Designing an antibody Fv against a cyanobacterial SET domain-containing protein

The surface this antibody covers is mostly beta strand, bordered by loops, and it mixes aromatic side chains with charged and polar ones. It belongs to a SET domain-containing protein from Cyanophyceae, and the sequence shown may be a single domain.

Target: MALHQSSSTMAALPTATTPISSSIAQEPNQDNLQMTCTGSILVNDLDFTVFFTREAGFSRIELRRRSSGQRIAETFLSYDRNNSKGQAIWRGSVNDMADVTLVHLSNRPARVGDQVSVGYDGQWGRGTCR

Starting Fv: VH: QVQLQESGPGLVKPSETLSLTCTVSGFTLSFDLIHWVRQAPGKGLEWLGVIFSDGRTYYNTPFTSRLTISVDTSKNQFSLKLSSVTAADTAVYYCARQLGPVLFHWGQGTLVTVSS VL: EIVLTQSPDFQSVTPKEKVTITCRASQSTNNYLHWYQQKPDQSPKLLIKHTSTLQSGIPSRFSGSGSGTDFTLTINSLEAEDAATYYCQQSKGRRLTFGQGTKLEIK

Backbone model:
């Protein structure tokens, strides 16, 4: 993914997209997508917010106590690999003993409406990007 | 294309406040983290602190009493103020944008000399 | 605070030789350990992220390795343009630290 990579990617299966022409119209530029993906890990009384940009990917996550809204942790995620379904896996660490894993539940470039699965302390929750 | 540009006075008198601005372009300020890093002449890189686009800050411990980092999102500007400067604060000051876990985009740096 | 200690501080090296620079962390970085190159009067440039991932556009003669607290930057077959100061940097949390730097000169 990296910079603007609409025509030269390592991926052999790029999503067919119409190049966004800089016309007079003020249409959204997919290269500038910024969205948040939110959800809950109910067993752990946690809400999460994942921050996505086209440039950085799913690069940051905040965890908050569901009951109070207090932010209890935040960390950066790094791309790890794709799984056998072509879904990207991102990982980070909140502390030396707890990892965070994000799975992008799609094999296409991220877009609004996509879902993610977030794992923390052995528990998982689903989030939606908007 | 992402760009960061530091600006401010090149000379500051001892005991006064050093004030710098980092102007950013090529991205929309929303989820960004901007760091300030300095480098005294002939010395290594020293992390000063970070600000999120929402205004939250974290400072390197030795600077917590003297350092203020702020953001004006309407101007795409991040500011650094360091009070009560001495000659030890003479350095090149950089702003840098974090991309994932790394400082990927750097400004060109601006030299600030503390001298009477 | 995670203290990063590089070795050596300075090295003068013959072109085409292999160079190894080490970085030791005072506690685990969870492999959030990165390497930057800085040439005189320039801003630092990212070389390697997350211990071993080579940044796009960086020559393949650069490589990184290590885990936990002990990390290594390797330059195979040094080129004249590699004369620079090299820094390791950790980002395990939101408080960053840099190593003290390793200056390489080419004989």
């Amino acid at each position: 993914m990296a910079l603007h990579q609409s025509s030269s990617t390592m991926a052999a299966l790029p999503t067919a997209t119409t190049p966004i022409s800089s016309s007079i119209a003020q249409e959204p530029n997919q290269d500038n997508l910024q969205m948040t993906c939110t959800g809950s890990i109910l067993v752990n009384d946690l809400d999460f917010t994942v921050f996505f940009t086209r440039e950085a990917g799913f690069s940051r996550i905040e965890l908050r106590r569901r009951s109070s809204g207090q932010r209890i942790a935040e960390t950066f995620l790094s791309y790890d690999r794709n799984n056998s379904k072509g879904q990207a896996i991102w990982r980070g660490s909140v502390n030396d003993m707890a990892d965070v894993t994000l799975v992008h539940l799609s094999n296409r470039p991220a877009r609004v409406g996509d879902q993610v699965s977030v794992g923390y302390d052995g528990q998982w929750g689903r989030g939606t990007c908007r | 294309q992402v760009q960061l540009q530091e600006s401010g006075p090149g000379l500051v008198k001892p005991s006064e406040t050093l004030s710098l601005t980092c102007t950013v372009s090529g991205f929309t300020l929303s989820f960004d983290l901007i760091h300030w890093v300095r480098q005294a002449p002939g010395k290594g890189l020293e992390w000063l602190g970070v600000i999120f686009s929402d205004g939250r800050t974290y400072y390197n411990t030795p600077f917590t009493s003297r350092l203020t980092i702020s953001v004006d999102t309407s101007k795409n500007q991040f500011s650094l103020k360091l009070s009560s400067v001495t000659a030890a604060d003479t350095a090149v000051y950089y702003c840098a944008r974090q991309l994932g876990p790394v400082l990927f985009h750097w400004g060109q740096g601006t030299l600030v000399t503390v001298s009477s | 605070e995670i203290v990063l200690t590089q070795s050596p501080d300075f090295q003068s090296v013959t072109p085409k030789e292999k160079v190894t620079i080490t970085c030791r962390a005072s506690q685990s970085t969870n492999n959030y350990l990165h390497w930057y190159q800085q040439k005189p009067d320039q801003s630092p440039k990212l070389l390697i992220k997350h211990t071993s991932t080579l940044q796009s556009g960086i020559p393949s003669r650069f490589s990184g390795s290590g885990s936990g607290t002990d990390f290594t930057l390797t330059i195979n077959s040094l080129e004249a343009e590699d004369a620079a100061t090299y820094y390791c940097q950790q980002s395990k949390g939101r408080r960053l630290t840099f190593g003290q730097g390793t200056k390489l000169e080419i004989k």

The target's strands present Gln34, Met35, Thr36, Phe51, Arg60, Glu74 and Phe76, while its loops add Glu55, Arg71 and Asp96. Target residues carry no prefix; H: and L: mark the antibody's heavy and light chains, each numbered sequentially. Nothing here is measured, since every structure and every effect on binding is a computed prediction. Each mutant is built from and compared with the incumbent, the best design so far.

1. What happens when H:Phe52 to His is combined with L:Lys92 to Tyr? Result: the pair is predicted to destabilize the complex greatly, and the starting design stays. In the incumbent, H:Phe52 rests against Arg60 and Glu74, and L:Lys92 forms a salt bridge with Asp96. The mutant cannot be placed reliably on the target. Histidine is smaller and more polar than phenylalanine, and tyrosine lacks lysine's charge, so either mutation could be responsible.

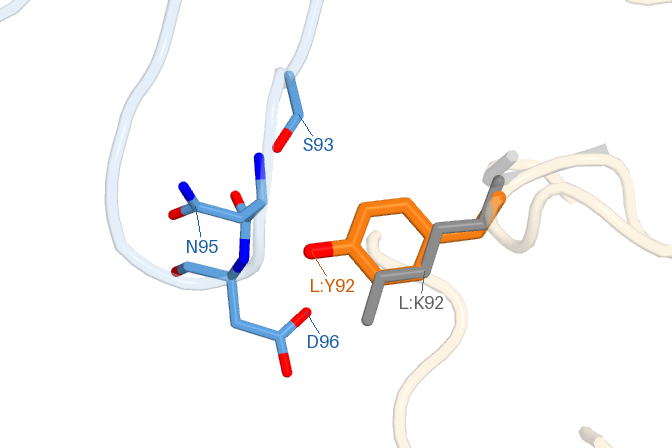
L:Lys92 (gray) to Tyr (orange), laid onto the earlier pose, with target Ser93, Asn95 and Asp96 in blue. These views use one predicted model apiece and draw its polar contacts as dashes; the text follows the consensus of the predictions, so the two can differ.

2. What does one added hydroxyl do, in H:Phe104 to Tyr? Result: it is predicted to destabilize the complex and is dropped. The phenylalanine has no lasting contact with the target, and the tyrosine only grazes Glu55. Elsewhere, H:Ser30 loses its hydrogen bond to Gln34, which suggests that a marginal new contact comes at the cost of a better one.

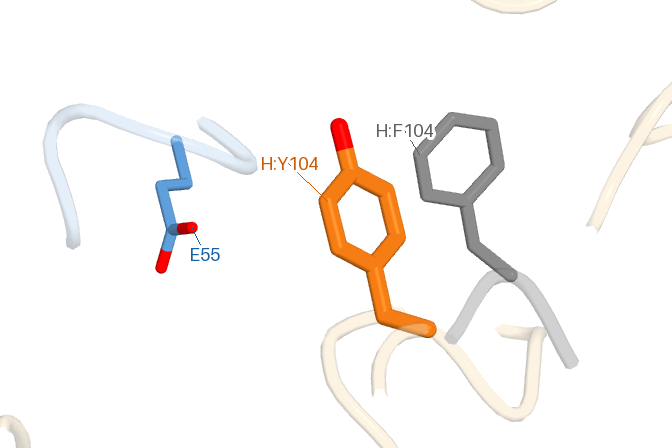
H:Phe104 to Tyr, shown with target Glu55.

3. How does the complex respond to H:Arg56 to Lys together with H:Pro101 to Leu? Result: a large destabilization is predicted, so neither is kept. H:Arg56 forms salt bridges with Glu62 and Glu74 and lies against Arg71, despite the like charges of Arg71 and Arg60. H:Pro101 just brushes Ser78. With no trustworthy arrangement for the mutant, the loss of arginine's broad charged group cannot be separated from the added bulk of leucine.

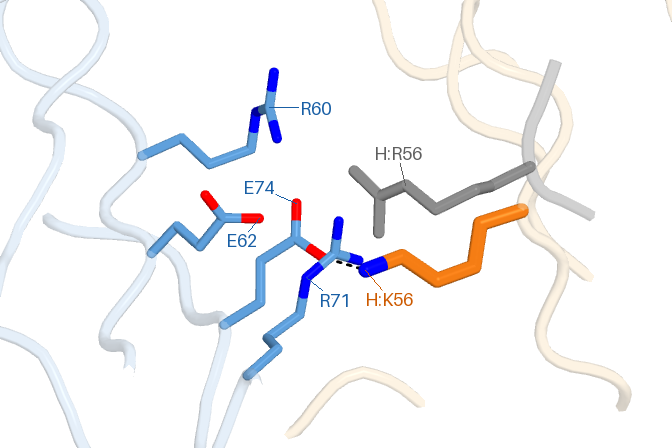
H:Arg56 to Lys among target Arg60, Glu62, Arg71 and Glu74.

4. What about H:Phe52 to Arg on its own? Result: this is predicted to destabilize the complex severely, and the incumbent stands. The original ring lies over both Arg60 and Glu74. An arginine might pair with the glutamate, but it would also bring positive charge beside Arg60. Repulsion and lost aromatic packing are plausible causes, though the mutant yields no dependable structure to check.

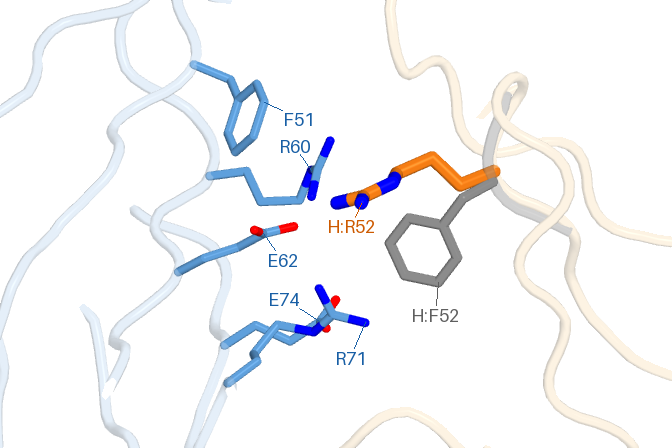
H:Phe52 to Arg, laid onto the earlier pose, with target Phe51, Arg60, Glu62, Arg71 and Glu74.

5. What follows from lengthening a side chain in CDR-H1, with H:Ser30 to Lys? Result: the mutation is predicted to stabilize the complex, and this mutant becomes the incumbent. Serine hydrogen-bonds to Gln34, whereas lysine lies against it, probably helped by its long aliphatic stem. Across the interface, L:Asn30 settles against Ser93 and L:Tyr32 gains a hydrogen bond to the Ser93 backbone, so part of the benefit may be indirect.

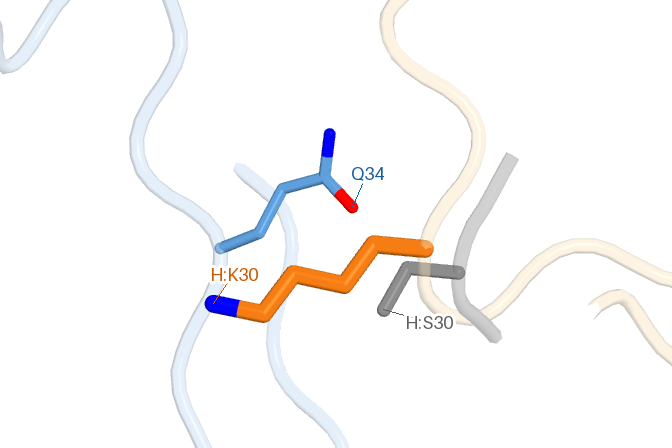
H:Ser30 to Lys beside target Gln34.

6. How does a larger ring fare next door, in H:Phe31 to Trp? Result: it is predicted to destabilize the complex sharply and is discarded. The phenylalanine nestles against Gln34, Met35, Thr36 and Phe51. The tryptophan mutant has no well-defined binding position, perhaps because an indole is too large for this patch.

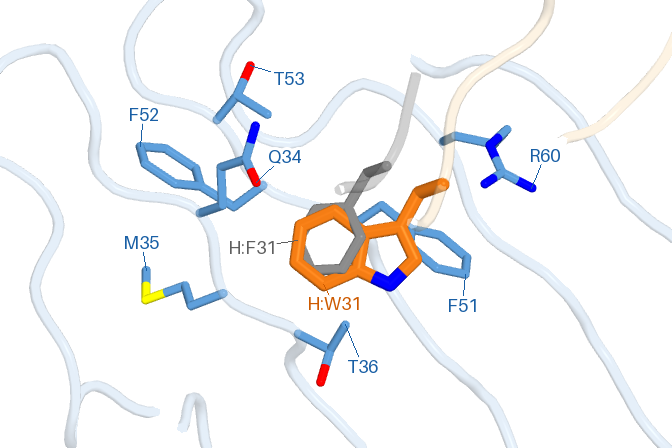
H:Phe31 to Trp with target residues including Gln34, Met35, Thr36 and Phe51.

7. What comes of H:Arg97 to Tyr, at the base of CDR-H3? Result: the complex is predicted to be strongly destabilized, so arginine stays. H:Arg97 forms a salt bridge with Glu55 in a target loop, which a neutral tyrosine cannot reproduce. That is the likely cost, although the mutant's placement is too uncertain to show new contacts.

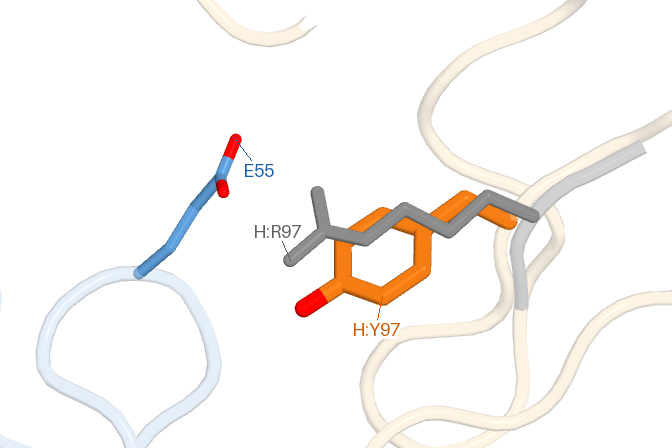
H:Arg97 to Tyr, shown with target Glu55.

8. And if H:Lys30 to Asn accompanies H:Arg97 to His? Result: together they are predicted to destabilize the complex greatly, and both are dropped. The incumbent's residues engage Gln34 and Glu55 respectively, while the mutant finds no convincing fit. Histidine is short and mostly neutral, which agrees with a need for positive charge near Glu55, but the asparagine may contribute too.

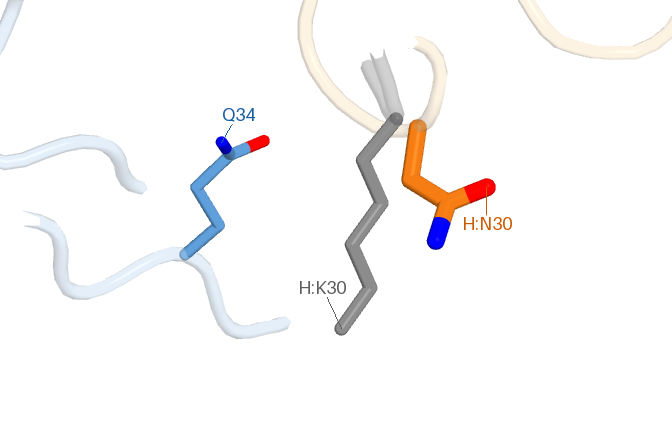
H:Lys30 to Asn, laid onto the earlier pose, with target Gln34.

9. What is the effect of removing a hydroxyl in CDR-L1, with L:Ser28 to Ala? Result: predicted stability is essentially unchanged, and the incumbent is retained. Serine and alanine both make only glancing contact with Asp96, so the hydroxyl appears to contribute little.

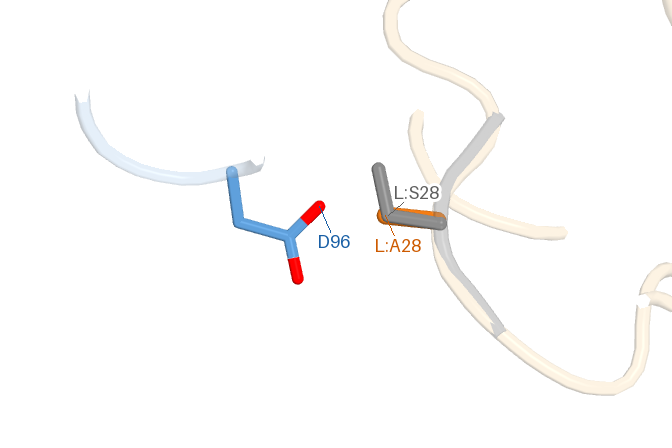
L:Ser28 to Ala near target Asp96, with the old binder laid onto the new pose.

10. How do two conservative mutations, H:Arg56 to Lys and L:Tyr32 to Phe, behave together? Result: they are predicted to destabilize the complex heavily and are not kept. Lysine loses the salt bridges to Glu62 and Glu74 yet remains near the positive Arg71. L:Tyr32 leans on Phe76 and hydrogen-bonds to Thr75 and the backbones of Phe76 and Ser93; phenylalanine instead meets Ser78, Arg91 and Gly92. The antibody shifts, gaining a salt bridge from H:Asp54 to Arg71 but losing that from L:Lys92 to Asp96. Both mutations remove polar anchors, so neither can be singled out.

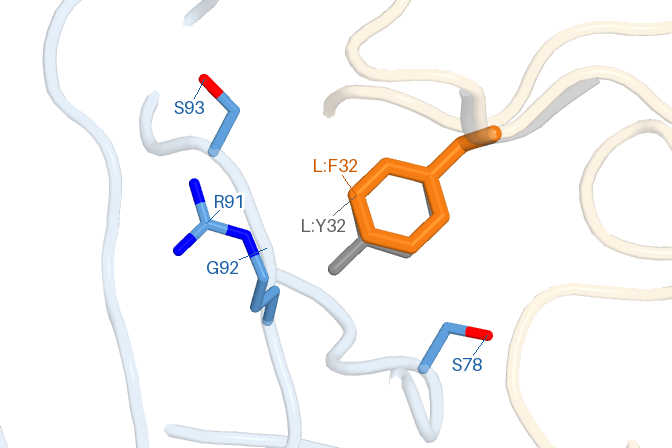
L:Tyr32 to Phe with target Ser78, Arg91, Gly92 and Ser93, the old binder laid onto the new pose.

11. What does H:Pro101 to Ala do within CDR-H3? Result: it is predicted to stabilize the complex greatly, giving a new incumbent. Proline sits against Phe76 in the previous incumbent, and alanine does the same, so the contacts do not explain the gain. One possibility is that the loop sits more comfortably without proline's backbone constraint.

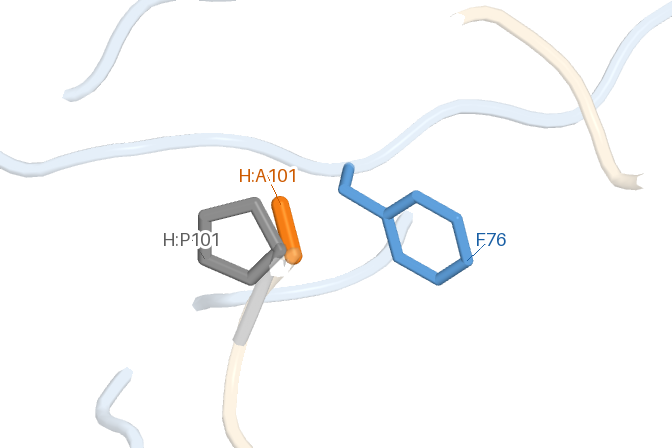
H:Pro101 to Ala beside target Phe76, with the old binder laid onto the new pose.

12. How does H:Phe104 to Tyr fare in this new background? Result: it is predicted to destabilize the complex greatly and is set aside. Phenylalanine still has no persistent target contact, while tyrosine reaches Ala56 and the antibody moves. New interactions appear, including H:Thr28 with Gln34 and H:Asp54 with Arg71, but H:Lys30 leaves Gln34, H:Leu33 leaves Phe76 and H:Phe52 leaves Arg60. As before, the hydroxyl seems to disturb contacts well beyond its own position.

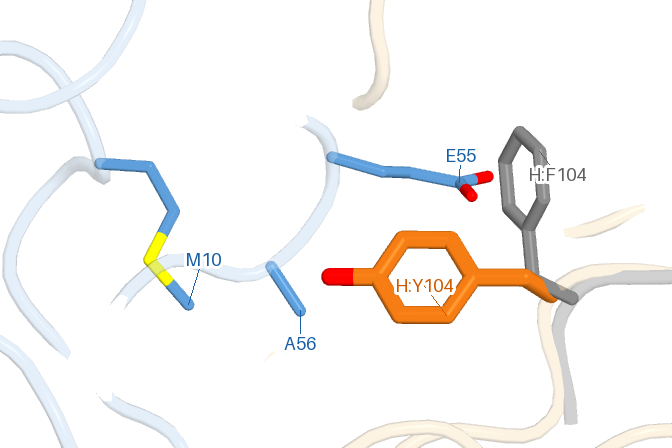
H:Phe104 to Tyr with target Met10, Glu55 and Ala56, the old binder laid onto the new pose.

13. What about H:His105 to Leu with the framework mutation L:Lys49 to Asn? Result: the prediction is a strongly destabilized complex, so the incumbent remains. H:His105 only skims Glu55, and leucine has no sustained target contact; nor does either residue at the light-chain position. The binding orientation changes, and H:Phe31 gains a backbone hydrogen bond to Arg60. These contacts leave the size of the loss unexplained.

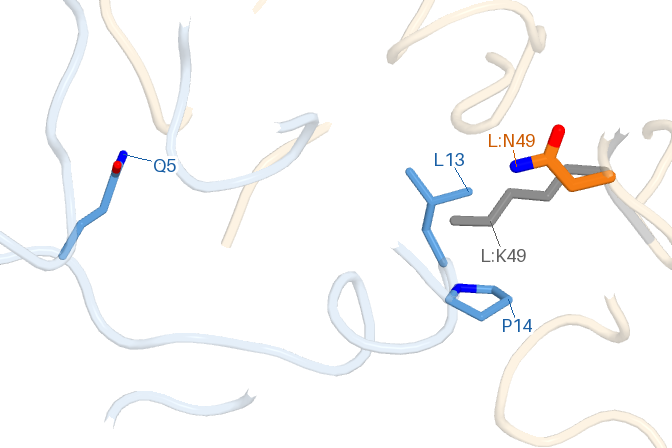
L:Lys49 to Asn, shown with target Gln5, Leu13 and Pro14.

14. What happens when a ring gives way to a carboxylate, in L:Tyr32 to Asp? Result: the mutation is predicted to destabilize the complex severely, and tyrosine stays. Its contacts with Thr75, Phe76 and Ser93 are exchanged for a hydrogen bond to Ser78. As the antibody repositions, L:His50 also bonds to Ser78, and H:Ala101 parts from Phe76. Taken with the phenylalanine mutant, this suggests that the site needs both the ring and its hydroxyl.

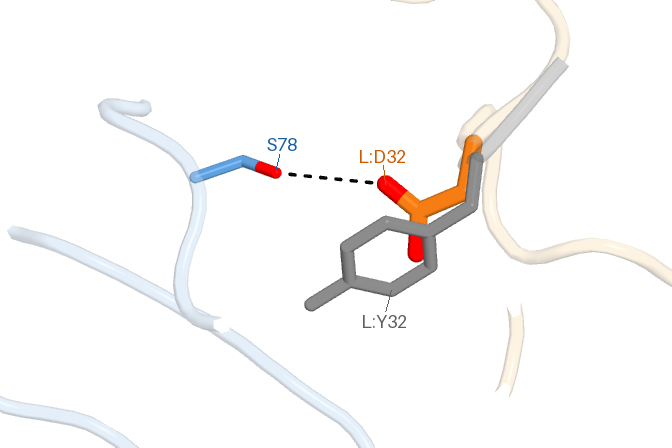
L:Tyr32 to Asp beside target Ser78, with the old binder laid onto the new pose.

15. Where do L:Thr29 to Val and L:Arg94 to Phe take the design? Result: the pair is predicted to stabilize the complex, and both are carried forward. The threonine, valine and arginine all lack stable target contacts, but the new phenylalanine lies across Arg60, Glu74 and Phe76. H:Phe31 gains a backbone hydrogen bond to Arg60, while H:Leu33 loses Arg60, H:Phe52 loses Glu74 and H:Arg56 loses its bridge to Glu62. The new aromatic packing is a plausible explanation, though neither mutation is tested alone.

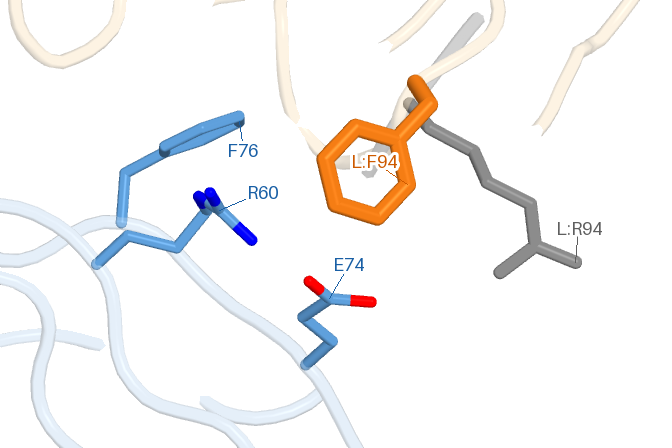
L:Arg94 to Phe with target Arg60, Glu74 and Phe76.

16. What does an aromatic ring do in CDR-H3, with H:Leu99 to Phe? Result: it is predicted to destabilize the complex greatly, so leucine is retained. Leucine fits against Glu55 and Ala56, whereas phenylalanine keeps only Glu55. H:Thr28 and H:Lys30 also lose their hold on Gln34, suggesting that the bulkier ring unsettles CDR-H1.

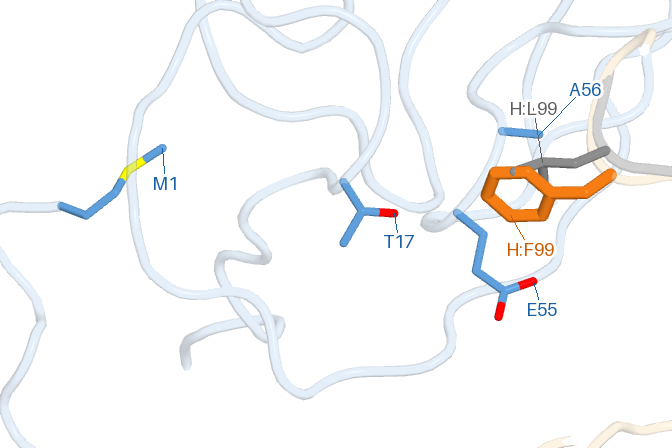
H:Leu99 to Phe, shown with target Met1, Thr17, Glu55 and Ala56.

The best design overall is mutant 15, which carries H:Ser30 to Lys, H:Pro101 to Ala, L:Thr29 to Val and L:Arg94 to Phe. Its interface is modelled with confidence, and its complex is predicted to be far more stable than the starting one.

Final Fv: VH: QVQLQESGPGLVKPSETLSLTCTVSGFTLKFDLIHWVRQAPGKGLEWLGVIFSDGRTYYNTPFTSRLTISVDTSKNQFSLKLSSVTAADTAVYYCARQLGAVLFHWGQGTLVTVSS VL: EIVLTQSPDFQSVTPKEKVTITCRASQSVNNYLHWYQQKPDQSPKLLIKHTSTLQSGIPSRFSGSGSGTDFTLTINSLEAEDAATYYCQQSKGFRLTFGQGTKLEIK

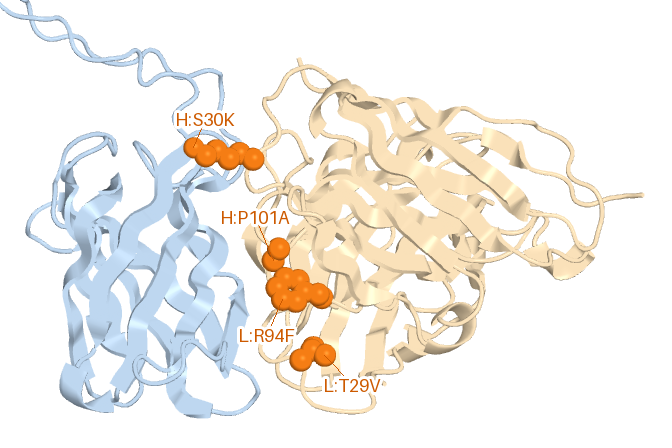
The final complex, with the target in pale blue, the binder in pale orange and side chains that differ from the start as orange spheres.

What, then, does this target want from a binder? The predictions favor aromatic rings over its strands: H:Phe31 on the patch around Met35 and Phe51, H:Phe52 on Arg60, and L:Phe94, introduced alongside L:Val29, across Arg60, Glu74 and Phe76. They favor tyrosine at L:32, with its hydrogen bonds to Thr75 and the nearby backbone. Positive side chains suit the acidic sites, with H:Arg97 at Glu55 and, on less direct evidence, H:Arg56 at Glu74 and L:Lys92 at Asp96. A long H:Lys30 against Gln34, a small H:Ala101 against Phe76 and H:Leu99 against Ala56 complete the fit.

The same predictions argue against enlarging H:Phe31 or H:Leu99, putting a positive charge at H:52, removing the charge of H:Arg97, replacing L:Tyr32 or adding a hydroxyl to H:Phe104. Even residues with little target contact deserve care, because changing them can move the whole modelled interface.